Interviewer: What is the target, and where does the binder sit?

Designer: It is a bacterial endonuclease. A nanobody is modelled against a patch of helix, an adjoining strand and the loop leading into it. Every structure and every verdict on binding here comes from computation, not measurement.

Interviewer: The target sequence is: MKPWYVYILRCADDTLYTGITNDLEMRLRTHAEGRGAKYTRGRLPVELLYREQATSRGEATRREMAIKRLPRQGKLALVGGQGG

The starting nanobody, numbered sequentially without an antibody scheme, is: QVQLQESGGGLVQPGGSLRLSCAASGRTINIILMGWFRQAPGKGREFVASIFLSSGEADYTDSVKGRFTISRDNAKNTMYLQMNNLKPEDTATYYCARLRVTSGRYTESHVTHWGQGTQVTVSS

How do they meet?

Designer: The binder's CDR1 lies along the target's strand, from Leu48 to Arg51. CDR2 faces the target's helix at Glu25 and Arg29, while CDR3 spans helix, loop and strand. The starting design is our reference until a step improves on it.

Interviewer: Take V101E and T112H in CDR3. Binder Val101 rests against target Leu28 and Arg29, and Thr112 against target Glu47. Is predicted binding gained or reduced?

Designer: Greatly reduced in the model, with no reliable pose. A charge beside the target's Leu28 may be costly, but the histidine could also contribute.

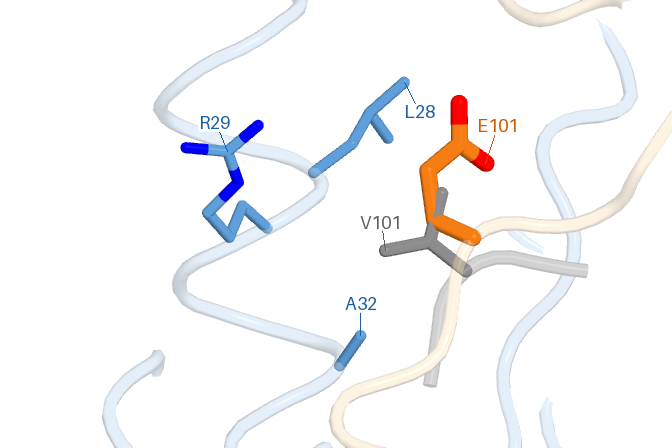
V101E near target Leu28, Arg29 and Ala32, with the old side chain gray, the new one orange and target residues blue. Only one of the repeated predictions is pictured each time, with dashes for its possible hydrogen bonds; some don't hold up in repeat predictions, and the text doesn't count them.

Interviewer: Evaluate T28N with E57N. Binder Thr28 in CDR1 has no lasting contact, while Glu57 in CDR2 forms a salt bridge with target Arg29. Better, worse or equivalent?

Designer: A far worse binder in the prediction, with no dependable placement. Asparagine cannot supply the negative charge for that bridge, which makes E57N the likelier cause.

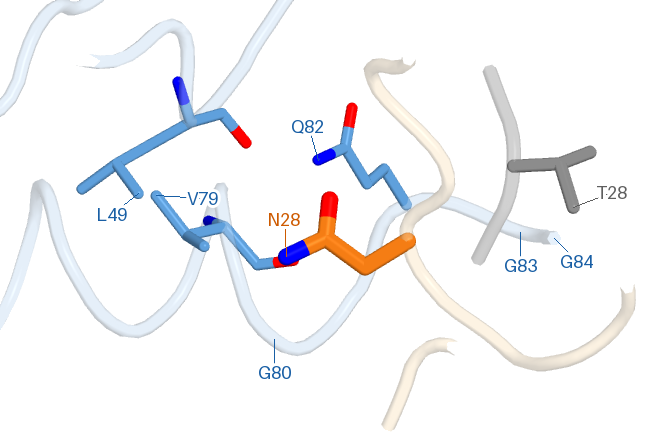
T28N overlaid on the earlier pose, near target Leu49, Val79 and Gln82.

Interviewer: How do I31Q and V101Y alter recognition? Binder Ile31 in CDR1 only grazes target Arg51, and Val101 meets target Leu28 and Arg29.

Designer: Predicted recognition worsens sharply. Gln31 still just grazes, while Tyr101 lies against target Leu28 and Leu48 and bonds backbone to backbone with the latter. The binder shifts, and its Arg27 loses hold of target Val79 and Gln82. The ring may be too large for the original fit.

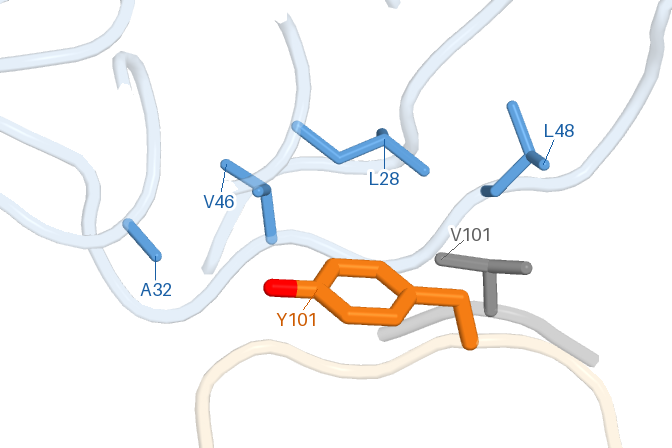
V101Y near target Leu28, Ala32, Val46 and Leu48, with the old binder overlaid on the new pose.

Interviewer: Consider R27Q, I32W and E57Q. In CDR1, Arg27 hydrogen-bonds to the target backbone at Val79, Gly80 and Gln82, and Ile32 touches target Glu25 and Leu48. Glu57 pairs with target Arg29. Is predicted binding weaker or stronger than the reference's?

Designer: Most likely much weaker, and the model settles on no convincing pose. The binder gives up charged side chains and adds a bulky one, so any of these mutations could be responsible.

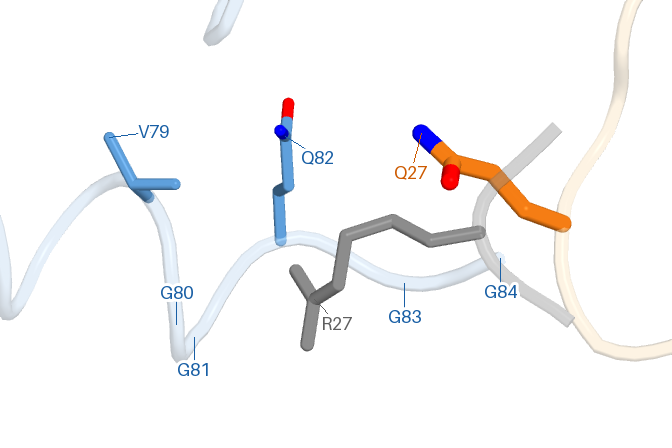
R27Q overlaid on the earlier pose, near target Val79, Gly80 and Gln82.

Interviewer: Binder Phe52 in CDR2 lies against target Glu25 and Arg29, and Thr112 against target Glu47. Is computed binding gained or reduced with F52M and T112S?

Designer: Reduced, by prediction. Met52 touches target Glu25 but no longer Arg29, and Ser112 has no stable partner. A flat ring probably covers those long helix side chains better than flexible methionine, though the mutations aren't separated.

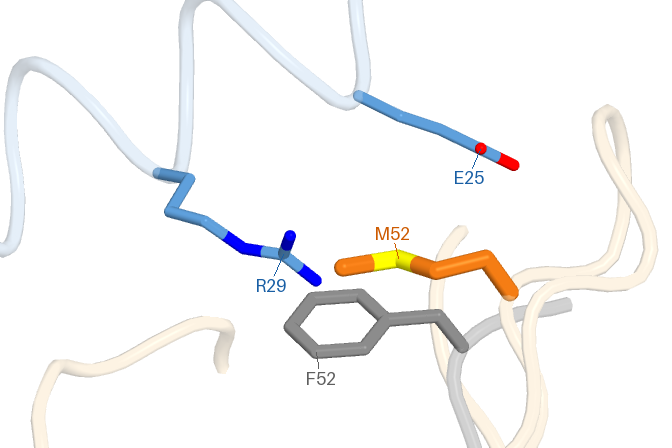
F52M beside target Glu25 and Arg29.

Interviewer: Evaluate F52Y with S55N. Phe52 covers that same target pair, and Ser55 in CDR2 hydrogen-bonds to target Glu25 through both backbone and side chain.

Designer: A much worse binder, as computed, without a trustworthy pose. Both mutations look conservative, but both enlarge a side chain. There may be little spare room around the target's Glu25.

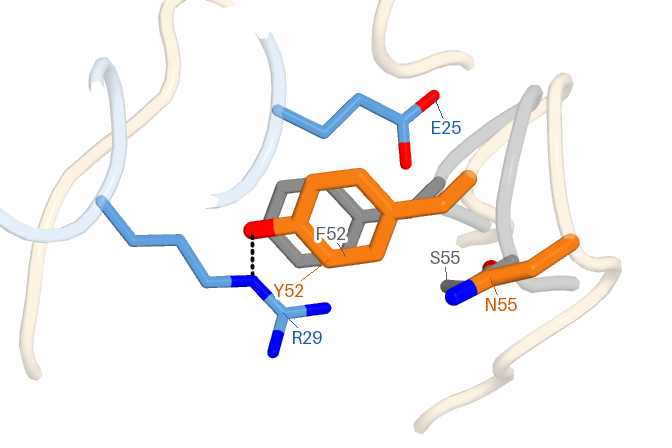
F52Y and S55N beside target Glu25 and Arg29.

Interviewer: What do R27Y and R98F do to recognition? Arg27 bonds to the backbone near the target's C-terminus. Arg98 in CDR3 forms a salt bridge with target Glu47 and a hydrogen bond to the Leu48 backbone.

Designer: Modelled recognition is far poorer. Tyr27 merely leans on target Gly83, and Phe98 finds no consistent contact. These rings apparently cannot replace arginine's charge and hydrogen bonds.

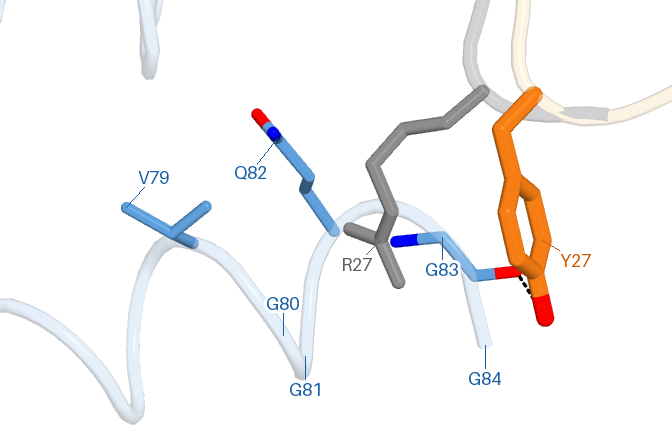
R27Y near target Val79, Gly80, Gln82 and Gly83.

Interviewer: Would I29E with V101L be predicted to bind more weakly or more strongly? Binder Ile29 in CDR1 touches target Arg51 and bonds to it through its backbone. Val101 contacts target Leu28 and Arg29.

Designer: More strongly, the prediction says, so this becomes the reference. Glu29 keeps the backbone bond. Leu101 nestles against target Leu28 and Ala32 and pairs its backbone with target Val46. Nearby, binder Thr102 reaches target Pro45, and Ser103 gains a backbone bond with target Ala32. Leucine plausibly fills this nonpolar spot without glutamate's charge or tyrosine's bulk, though I29E may share the credit.

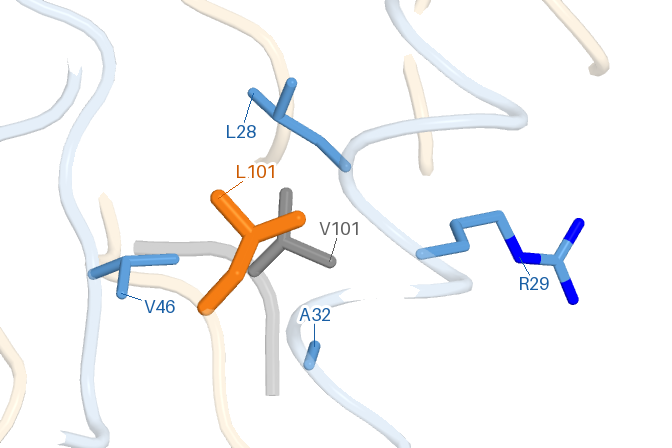
V101L among target Leu28, Arg29, Ala32 and Val46.

Interviewer: Now I32P and S54G. Ile32 contacts target Glu25, Leu28 and Leu48. Ser54 in CDR2 touches target Glu25 and bonds to it through its backbone. Is modelled binding gained or reduced?

Designer: Neither; predicted binding is about the same, and the reference stands. Pro32 still meets both target leucines, and Gly54 retains the backbone bond. Those may be the contacts that matter most, since both residues stop packing against target Glu25 at no evident net cost.

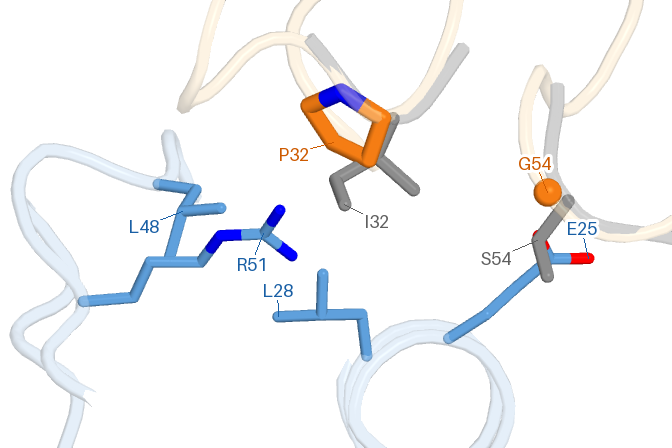
I32P and S54G near target Glu25, Leu28, Leu48 and Arg51.

Interviewer: Evaluate S54R with T112S. Ser54 has those contacts with target Glu25, and Thr112 now only brushes target Glu47.

Designer: A better binder by prediction, and both mutations carry forward. The mutated positions keep their earlier contacts, but binder Arg100 gains a salt bridge with target Glu47, and Asn30 a hydrogen bond to target Gln82. Positive charge may suit the surroundings of target Glu25, although Arg54 forms no salt bridge there. T112S also appeared in a poorer variant, so its role is unclear.

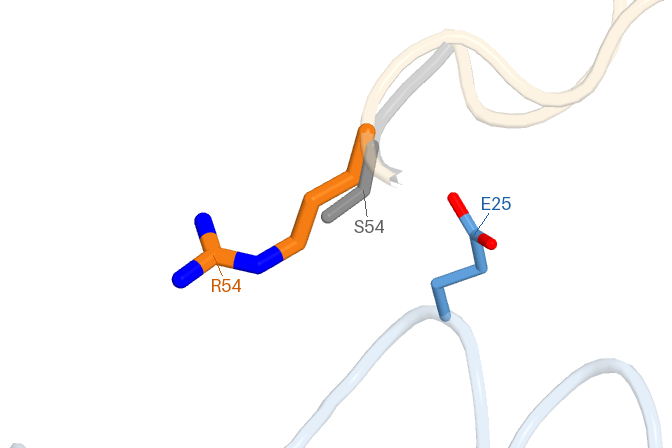
S54R beside target Glu25.

Interviewer: How do G26Q, F52H and R54V change recognition? Gly26 in CDR1 has no regular partner, Phe52 covers target Glu25 and Arg29, and Arg54 touches and bonds to Glu25.

Designer: It worsens greatly in the model. Gln26 stays unengaged. His52 hydrogen-bonds to target Glu25 but loses the ring's packing, and Val54 hardly reaches it. Binder Ser55 loses its bonds too, and Arg100 its salt bridge. One new hydrogen bond seems poor compensation for unsettling CDR2.

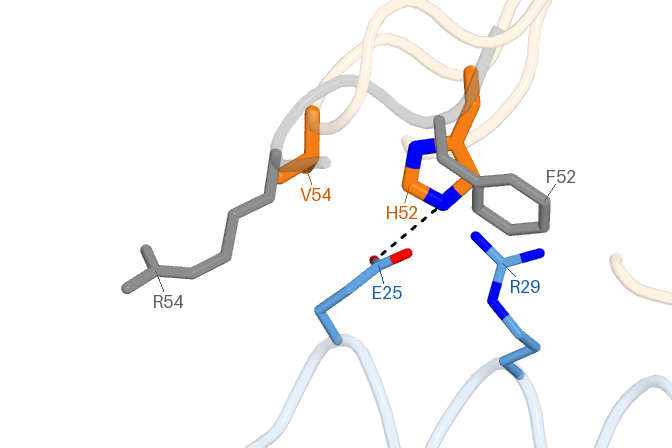
F52H and R54V beside target Glu25 and Arg29.

Interviewer: Take R54F and S55H, where both old residues hydrogen-bond to target Glu25. Is expected binding weaker than the reference's, or stronger?

Designer: Predicted to be weaker. Phe54 keeps arginine's contacts. His55 retains the backbone bond, bonds to target Asp23 and touches Glu25 and Met26, but lacks serine's side-chain bond to Glu25. That loss, or the missing positive charge, may outweigh the additions.

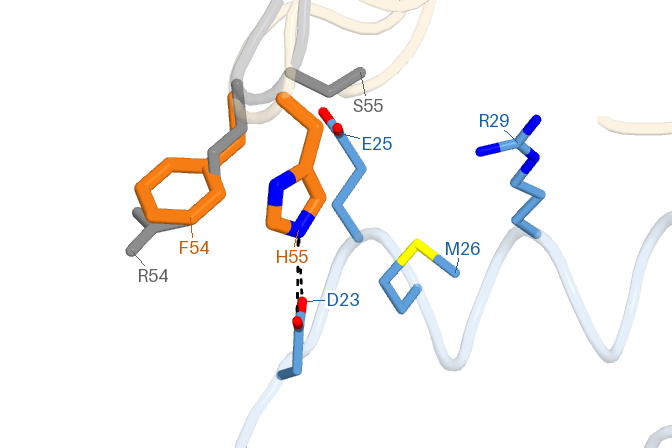
S55H and R54F near target Asp23, Glu25, Met26 and Arg29.

Interviewer: Consider N30V, E57D and S103G. Asn30 in CDR1 touches target Leu48 and hydrogen-bonds to Gln82 and the Leu49 backbone. Glu57 pairs with target Arg29, and Ser103 in CDR3 bonds backbone to backbone with target Ala32. Is computed binding gained or reduced?

Designer: Gained, in the prediction, making this the reference. Val30 lies against target Leu48 and Leu49, while binder Arg27 takes over the bond to the Leu49 backbone. Asp57 keeps the bridge and packs against target Arg29, despite nearing the like-charged Glu25. Gly103 preserves its backbone bond. Valine plausibly suits the leucines, but no mutation is isolated.

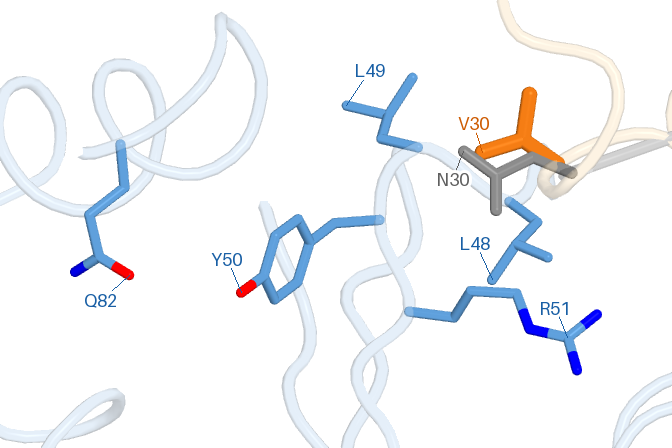
N30V near target Leu48, Leu49, Tyr50, Arg51 and Gln82.

Interviewer: Evaluate R54P with S55E. Arg54 and Ser55 still hydrogen-bond to target Glu25.

Designer: A far worse binder, as modelled. Pro54 touches target Glu25 without bonding, and Glu55 only skims target Arg29. Binder Ile32 and Phe52 also lose Glu25. Proline has no backbone NH to donate, and the added glutamate probably repels the target's own.

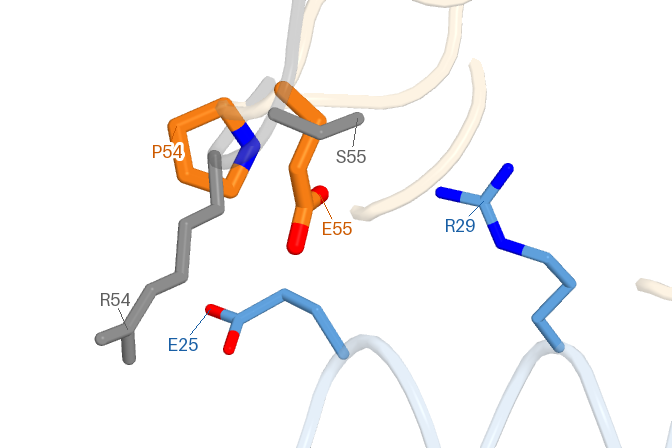
R54P and S55E beside target Glu25 and Arg29.

Interviewer: How do R27T, F52L and G103E affect recognition? Arg27 bonds to the target's Leu49 backbone, Phe52 covers target Glu25 and Arg29, and Gly103 pairs with the target's Ala32 backbone.

Designer: Computed recognition falls steeply, and no credible pose emerges. Shorter reach at binder position 27, the missing ring, or new negative charge near target Glu33 could each contribute.

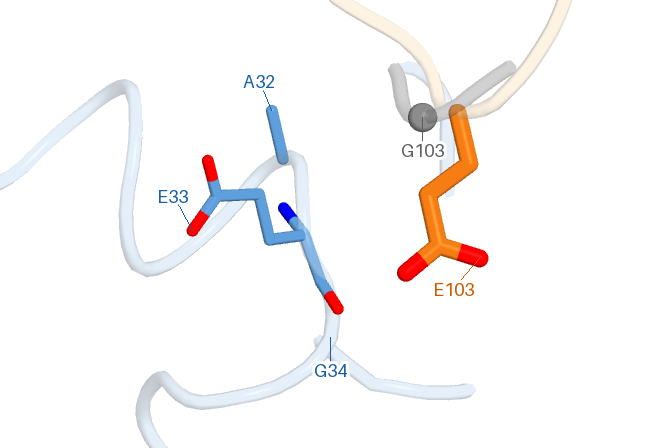
G103E overlaid on the earlier pose, near target Ala32, Glu33 and Gly34.

Interviewer: Would D57E with G103P be expected to bind more weakly or more strongly? Asp57 packs and pairs with target Arg29, close to Glu25, and Gly103 bonds to target Ala32.

Designer: More weakly, the model predicts. Glu57 keeps the salt bridge but not the packing. Pro103 touches target Leu44 and loses the backbone bond, probably because it lacks an NH. Either change could matter.

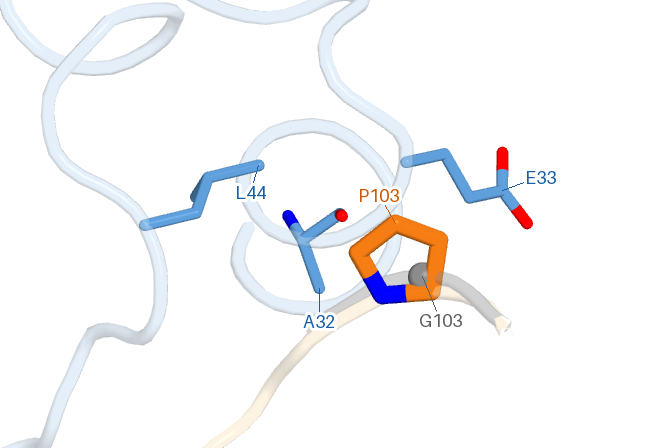
G103P near target Ala32, Glu33 and Leu44.

Interviewer: Which design is best overall?

Designer: The one carrying I29E, N30V, S54R, E57D, V101L, S103G and T112S. It is predicted to bind far better than the start, with a confidently modelled interface.

Its sequence is: QVQLQESGGGLVQPGGSLRLSCAASGRTEVIILMGWFRQAPGKGREFVASIFLRSGDADYTDSVKGRFTISRDNAKNTMYLQMNNLKPEDTATYYCARLRLTGGRYTESHVSHWGQGTQVTVSS

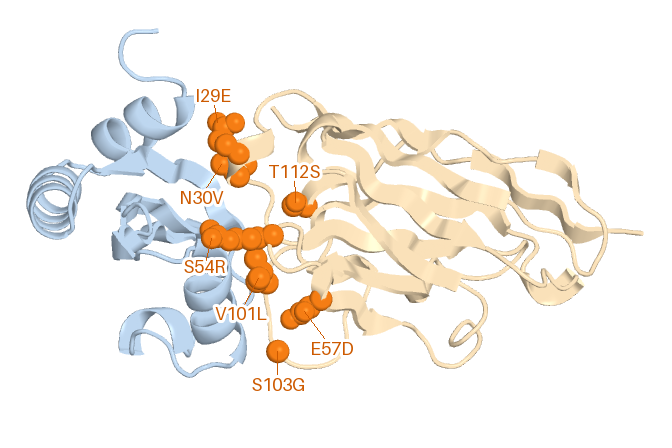
The final complex, with the target pale blue, the binder pale orange and side chains that differ from the start as orange spheres.

Interviewer: What does this target want from a binder?

Designer: The predictions favor modest nonpolar side chains at binder positions 30, 32 and 101, facing target Leu28, Ala32, Leu48 and Leu49. At the target's Glu25 and Arg29, they favor Phe52 for packing, Arg54 and Ser55 for hydrogen bonding, and an acidic residue at 57. Binder Arg98 and Arg100 meet target Glu47, while Arg27 bonds to the target's backbone. The binder's own backbone also contributes at 29, 54, 55, 101 and 103.

They disfavor replacing the binder's Phe52, Ser55, Arg27 or Arg98, neutralizing 57, putting proline at 54 or 103, tryptophan at 32, and glutamate or tyrosine at 101. Every step combines mutations, so each preference remains an inference.